Editing a nanobody against a bacterial globin

The target is a globin domain-containing protein from Pseudomonadota, and the binder is a nanobody (VHH).

Target sequence: MIADQIVSCLEQVGDRCKDPTALVYERLFSANPEMKPLFIMDGNDAVKGQMLFQVLDGIIDFVGDRRYAETLFLSELINHDIIGVPPRVFSTFFRTIMETFRDIMGADWTAEFDQAWAQLLSDLDEMIREKAEVA

Starting nanobody: QVQLQESGGGLVQAGGSLRLSCAASGTDKDILSMGWYRQAPGKQREWVAGILFKVFIHYADFVKGRFTISRDNAKNTVFLQMNSLKPEDTAVYYCNRASSPPLEDLLPWGKGTQVTVSS

In silico complex, binder last:
Amino acid sequence: MIADQIVSCLEQVGDRCKDPTALVYERLFSANPEMKPLFIMDGNDAVKGQMLFQVLDGIIDFVGDRRYAETLFLSELINHDIIGVPPRVFSTFFRTIMETFRDIMGADWTAEFDQAWAQLLSDLDEMIREKAEVA
Amino acid sequence: QVQLQESGGGLVQAGGSLRLSCAASGTDKDILSMGWYRQAPGKQREWVAGILFKVFIHYADFVKGRFTISRDNAKNTVFLQMNSLKPEDTAVYYCNRASSPPLEDLLPWGKGTQVTVSS
């Protein structure tokens, strides 16, 4: 299903770019400059790298067994909403990840990758909308 | 239930090297993201390094350039090569998922492995 495509995509992206953290955040802030103040007060890439790993790890669980991904993302939505980071920032972040990885893959970005990521983003948006309504 | 076993710690002089290992058992599934953490007496556990699959790698700023994380996919084992050790690196080192805050309860923590760096 989409899990195999998402995992394959992550492996191939990682082969080409060992640490995509800077590329993801540069793209996010270039397209959404108002978000820059929302994302960190410590000013270093270590925290941003940990956040990206957490999101990617959650995505892998989400497309698989969903043991903890919904709880993880809901907890992050609540914690970030308290400090002024609204839920829609998460949707933007997920899309930015996909767009960054698509650029890294270039001509090797397959139709199967595209379809899997579109489905993933749609499912994540639905989860966020449902969890935000309950909260 | 997943069980994590750290090894490879010891006593070493400043400037020395150690190689830590972490074996994961008790699961049929690959653990795709792994990381190293450390905890010195009286301090909070802090993230040291993470590896997703075998290719995405990120290090905390304090260890940049001195440590290298790697893994053996066939054995579900992750490693931390620690070079140019400083007394400040003295801590118990743990492995777990490379997720960031809140991190402590994603997998049961192992006993850790003590690293002691003398000046």

Residues are numbered sequentially along each chain, not by an antibody scheme. The site on the target is mostly helical. It combines nonpolar residues, including V7, L10, V13, P20, F53, L56 and I60, with acidic ones, including E11, D15, D19, D57 and E76. Both chains start with an F53, so target residues are labelled as such below, and all others belong to the nanobody.

All structures and binding outcomes here are computed, and none is measured. Each mutant is made from, and compared with, the best design so far, called the parent sequence.

1. A98L leaves predicted affinity about level. In CDR3, A98 rests against target F53, and the larger leucine keeps that partner. Elsewhere, L52 gains contact with target D57 and F56 with target F53, but the added packing brings no clear advantage, and the edit is set aside.

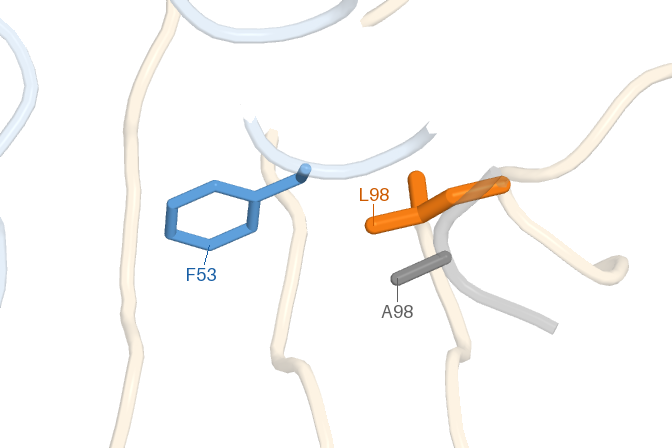
A98L beside target F53, with the old side chain in gray, the new one in orange and the target in blue. Throughout, dashed lines are the polar contacts of just the one model drawn; the text follows the consensus of the predictions, so the two can differ.

2. With S99E, predicted affinity falls sharply. S99 in CDR3 lies against target Q54 and hydrogen bonds to target D57, whereas the mutant cannot be placed reliably on the target. A likely reason is that glutamate brings a longer, negative side chain up to an aspartate, replacing a hydrogen bond with repulsion. Serine stays.

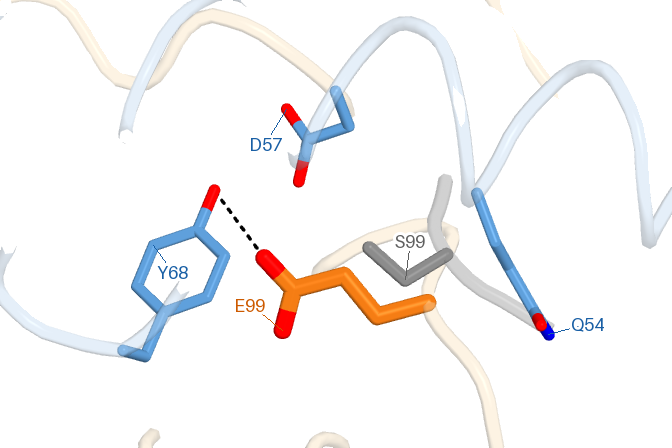
S99E with target Q54, D57 and Y68.

3. G50Y/F53Y/F56Y comes out behind in the prediction. In CDR2 of the parent sequence, G50 grazes target F53, the nanobody's F53 covers target V7, L10, E11 and I60, and F56 sits among target L10, V13, G14 and P20. The mutant has no dependable modelled position. A large ring at 50 may crowd the interface, or the new hydroxyls may suit these mostly nonpolar patches poorly, but the effects cannot be separated.

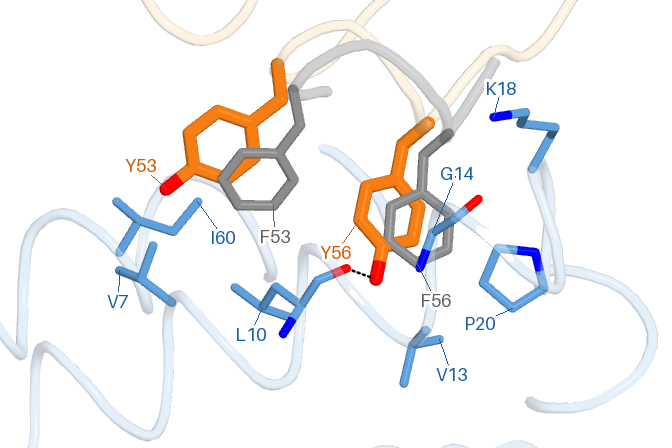
F53Y and F56Y among target V7, L10, V13, G14, P20 and I60.

4. For G50S/F53E, the prediction is a large loss of affinity. Again the model finds no convincing arrangement of the complex. Glutamate at 53 would sit beside target E11 and the nonpolar target V7, L10 and I60, plausibly a poor home for a negative charge. Serine may also add unwanted bulk where G50 approaches target F53. Neither edit is kept.

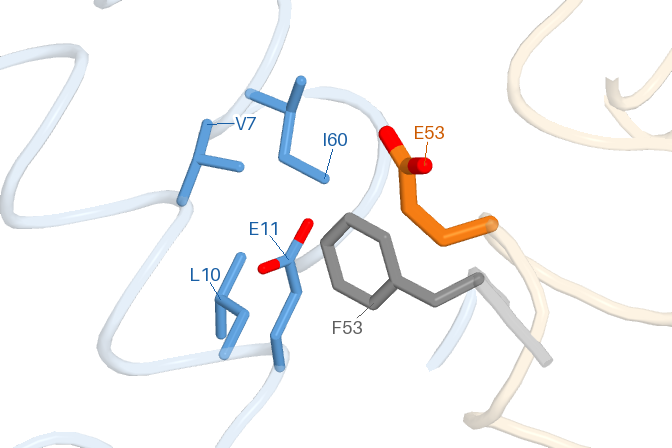
F53E with target V7, L10, E11 and I60.

5. L52I comes out ahead in the prediction and becomes the parent sequence. This CDR2 residue still meets target F53 and L56 and now touches target D57 as well. V55 gains contact with target P20, and D105 forms a salt bridge with target R67, while L32 and F53 leave target I60 and W47 leaves target Q50. Isoleucine has the same size as leucine but branches nearer the backbone, so the benefit probably comes from shape and the way the loop settles.

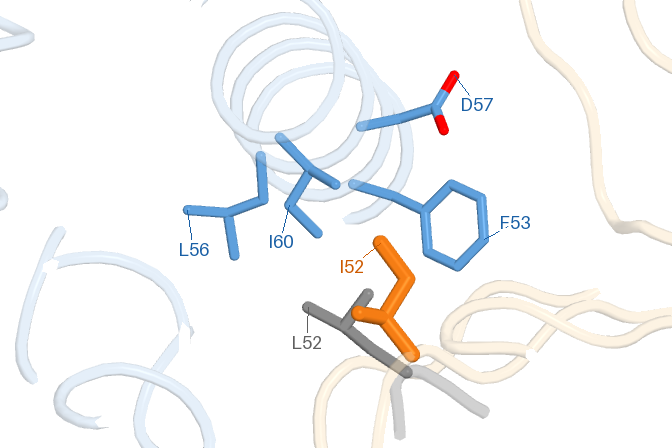
L52I beside target F53, L56, D57 and I60.

6. G50R/K54L/S100K falls far behind in the prediction. The edits remove a salt bridge from K54 to target D15 and a hydrogen bond from the S100 hydroxyl to target Q54, and they put a long, charged side chain at 50. No trustworthy complex emerges. The same is true of the earlier mutants that replace G50, which suggests limited room there, although each carries other edits too.

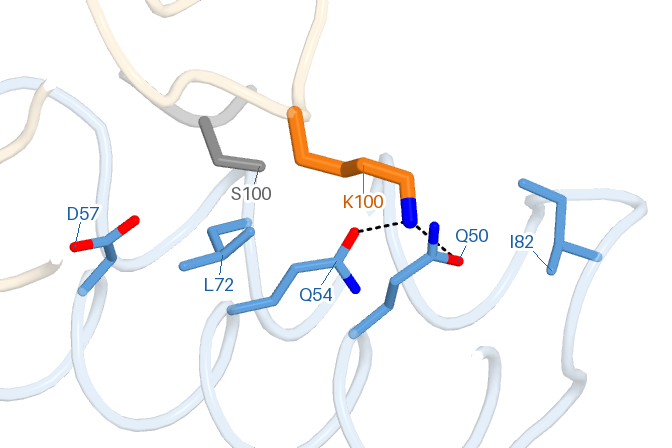
S100K with target Q50, Q54, D57, L72 and I82.

7. With V55S/A98L/P102S, predicted affinity rises, and all three edits enter the parent sequence. The nanobody shifts on the site. S55 keeps valine's contact with target G14 but gives up target P20, and L98 stays on target F53 while adding a backbone hydrogen bond to target Q54. Where P102 has no stable partner, serine hydrogen bonds to target E76. S33 also bonds to target D57, though some CDR2 packing is lost. Since A98L alone is neutral in mutant 1, the serines or the combination probably account for the gain.

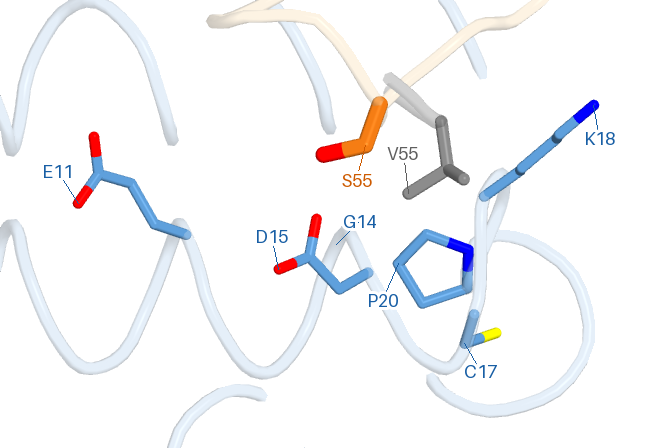
V55S near target E11, G14, D15 and P20.

8. L98D/S99L lowers predicted affinity steeply. Aspartate at 98 only skims target F53 and D57, trading nonpolar packing for a charge near another acid. Leucine at 99 reaches target Q50 and Q54 but cannot supply serine's hydrogen bond to target D57, and H58 loses its bond to target D19. Together with mutant 2, this suggests that the region around target D57 favors a small hydrogen bond donor over added negative charge.

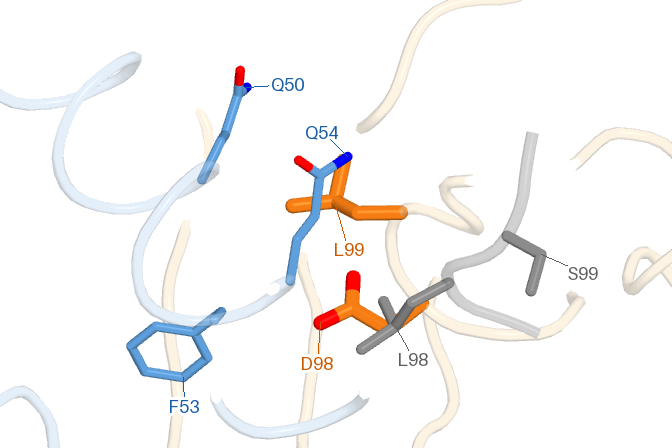
L98D and S99L with target Q50, F53 and Q54, the old binder superimposed on the new pose.

9. D30R comes out behind in the prediction. D30 in CDR1 has no consistent contact with the target, and arginine forms a salt bridge with target E11. That pairing looks favorable, so the contacts do not explain the result. The parent sequence keeps D30.

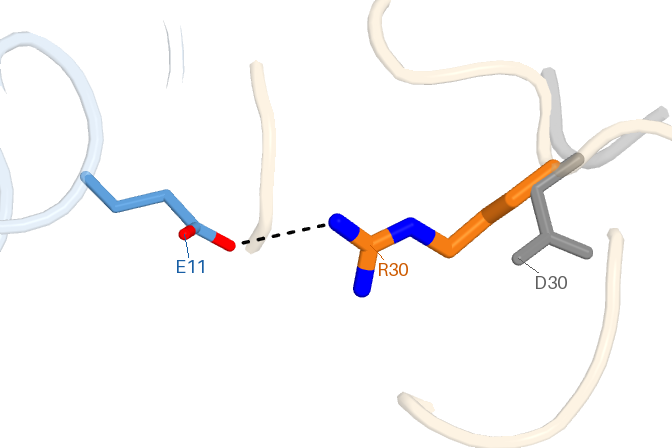
D30R beside target E11.

10. S55I/S100A brings a large fall in predicted affinity. Isoleucine at 55 extends from target G14 to target L10 and E11. Alanine at 100 meets target E76, where serine only brushes target Q54 and L72. Meanwhile, L98 loses its backbone hydrogen bond to target Q54, and S99 its bond to target D57. The new packing may come at the cost of how CDR3 is seated, but either edit could be responsible.

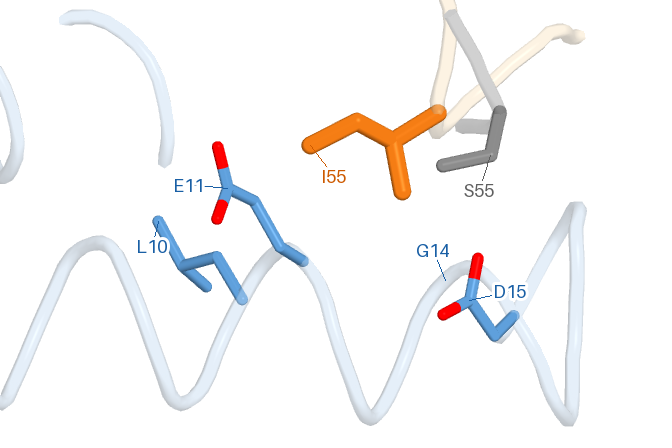
S55I with target L10, E11, G14 and D15.

11. Predicted affinity falls with F56Y/L103V. Tyrosine retains the packing of F56, reaches target L56 and hydrogen bonds to the backbone of target L10 and G14. In CDR3, the shorter valine keeps target T71 but exchanges target Y68 for target L72. Losing the contact with that aromatic ring, or burying a hydroxyl at 56, may cost more than the new bonds return.

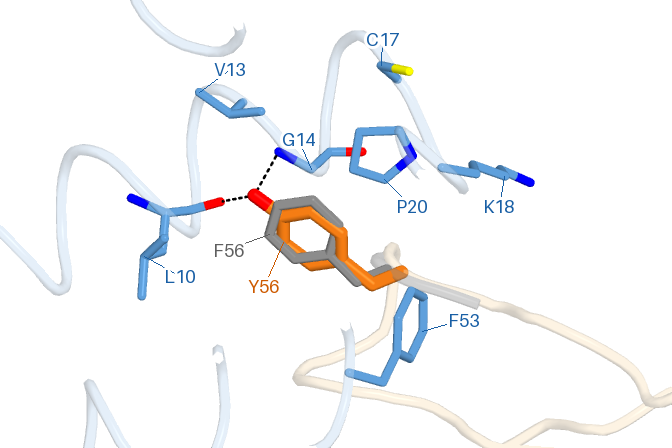
F56Y among target L10, V13, G14, P20 and F53.

12. F56I/L98T/S100K comes out far behind in the prediction. Isoleucine at 56 loses target V13, threonine at 98 stays on target F53 without the backbone bond to target Q54, and lysine at 100 makes only glancing contacts, with no salt bridge to nearby target E76. L103 also leaves target T71. Side chains that branch close to the backbone may fit poorly at 56 and 98, though K100, shared with mutant 6, is also a suspect.

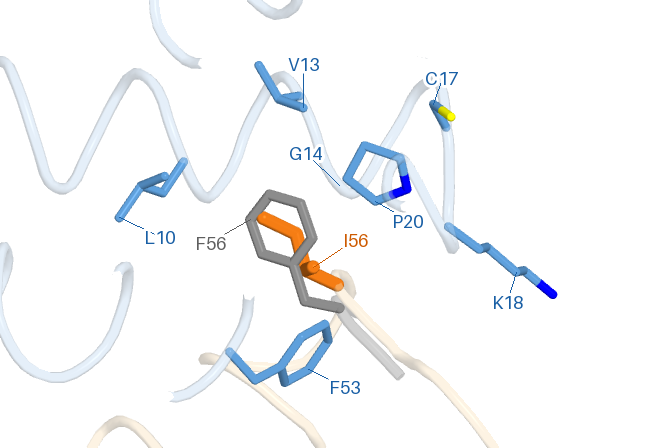
F56I among target L10, V13, G14, P20 and F53.

13. L32I/F56M raises predicted affinity, and both edits are carried forward. In CDR1, isoleucine sits against target I60, which leucine hardly reaches. Methionine keeps the ring's contacts with target V13, G14, P20 and F53, but not target L10. In CDR3, S102 gains a hydrogen bond to target S75, the backbone bond to target Q54 passes from L98 to S99, and S99 loses its bond to target D57. The nanobody's F53 leaves target I60. Closer packing at 32 or a flexible nonpolar chain at 56 could explain the gain.

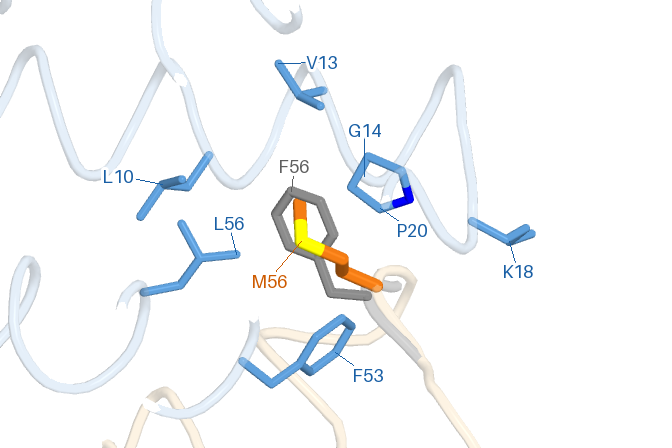
F56M among target L10, V13, G14, P20, F53 and L56.

14. M56L/I57D trails the parent sequence in the prediction. Leucine at 56 picks up target L10 but loses target V13. Residue 57 pairs with target K18 backbone to backbone, and aspartate preserves this bond without adding a salt bridge. S102 also loses its bond to target S75. The branched leucine may fill the patch less well, or another acid may be unwelcome on this acidic surface.

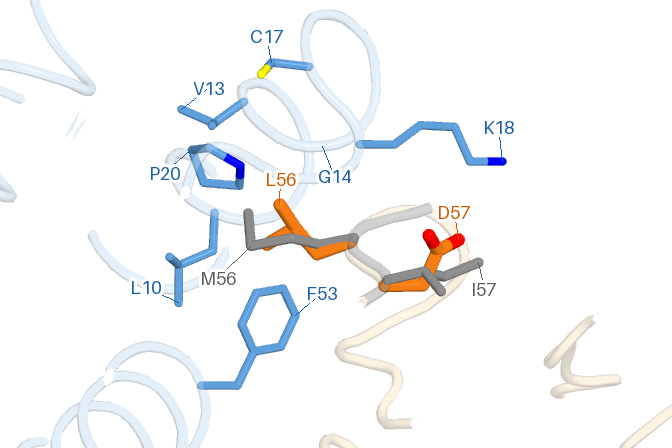
M56L and I57D with target L10, V13, G14, K18 and P20.

15. With M56L/I57E/L98Y, predicted affinity falls. The longer glutamate does form a salt bridge with target K18, but leucine at 56 again loses target V13. Tyrosine at 98 keeps target F53 and trades target D57 for target Q50, while S55 loses a hydrogen bond to target D15. This mutant and the previous one share M56L and an acid at 57, so either feature may be the liability.

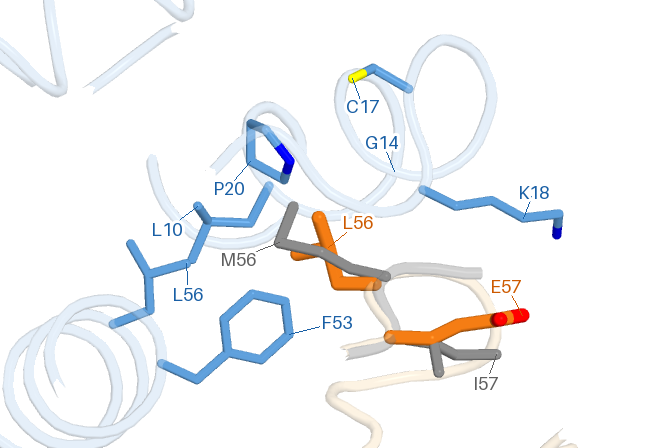
M56L and I57E with target L10, G14, K18, P20 and F53.

16. I52L/S55V, which restores two starting residues, comes out behind in the prediction. Leucine holds target F53 and L56 and adds target I60. Valine remains on target G14 but has no hydroxyl for the hydrogen bond that S55 now makes to target D15. The result agrees with mutant 5 in favoring isoleucine at 52, and it suggests that a polar bond at 55 is worth more than nonpolar bulk.

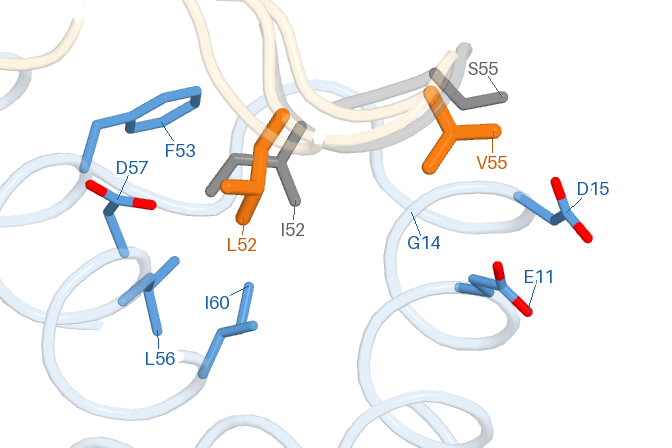
I52L and S55V with target G14, D15, F53, L56 and I60.

17. D30R, made on the current parent sequence, leaves predicted affinity essentially unchanged. Neither aspartate nor arginine holds a lasting contact with the target, and the salt bridge of mutant 9 is absent. The same edit can thus behave differently as the surrounding sequence changes. It is not adopted.

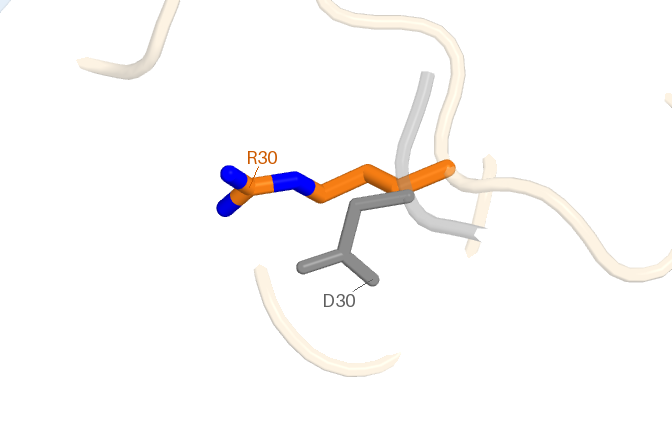
D30R, with no target residue near enough to be drawn.

18. D28T/F53G comes out ahead in the prediction, and both edits are kept. Residue 28 in CDR1 has no regular target contact before or after. Glycine at 53 gives up the ring's packing on target V7 and L10 and only grazes target E11. Its neighbors move in: I52 and M56 gain target L10, and the K54 backbone hydrogen bonds to target E11, although CDR3 loses the S99 backbone bond to target Q54 and the S102 bond to target S75. Removing the ring may let CDR2 lie closer to the helix, and removing a negative charge at 28 may also help.

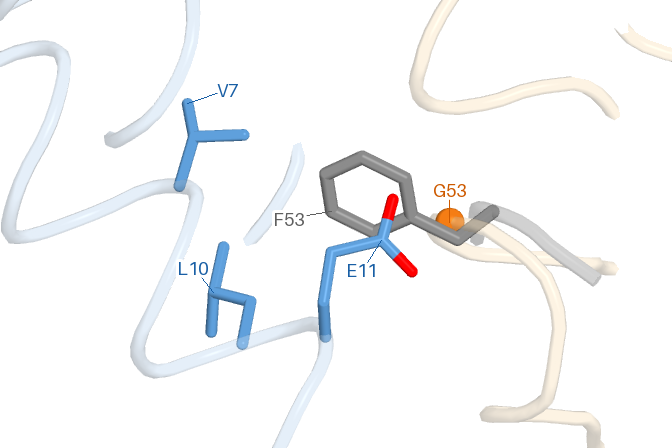
F53G with target V7, L10 and E11.

Mutant 18 is the best design overall, and its predicted affinity is far above that of the starting nanobody. It carries D28T/L32I/L52I/F53G/V55S/F56M/A98L/P102S, and its interface is modelled with confidence.

Final nanobody: QVQLQESGGGLVQAGGSLRLSCAASGTTKDIISMGWYRQAPGKQREWVAGIIGKSMIHYADFVKGRFTISRDNAKNTVFLQMNSLKPEDTAVYYCNRLSSPSLEDLLPWGKGTQVTVSS

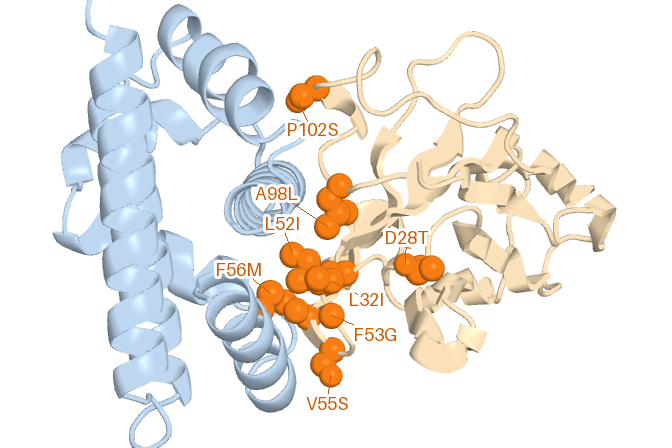
The whole final complex, with the target in pale blue, the nanobody in pale orange and the side chains that differ from the start as orange spheres.

Against this target, the predictions favor well-fitted nonpolar side chains over sheer bulk. I32 covers target V7 and I60, I52 covers target L10, F53 and L56, and M56 fills the patch around target V13, G14 and P20. L98 rests on target F53, while L103, L106 and L107 gather around target Y68. Of the retained edits, only L52I shows a predicted gain on its own, and the others are supported in combination.

Facing the target's acids, the predictions favor hydrogen bond donors, mostly small ones: S33 and S99 at target D57, S55 at target D15, H58 at target D19, and S102 between target Q54 and E76. Salt bridges from R97 to target D57 and from K29 to target D65, along with the backbone pairing of I57 with target K18, appear in both the starting and final complexes. Glycine appears to suit positions 50 and 53.

The predictions argue most directly against an acid at 99. Combined edits also count against acids at 53, 57 and 98, replacement of G50, nonpolar branched residues at 55, and tyrosine, leucine or isoleucine at 56. An extra salt bridge or added packing does not by itself raise predicted affinity, so each edit is best judged by what happens across the whole interface.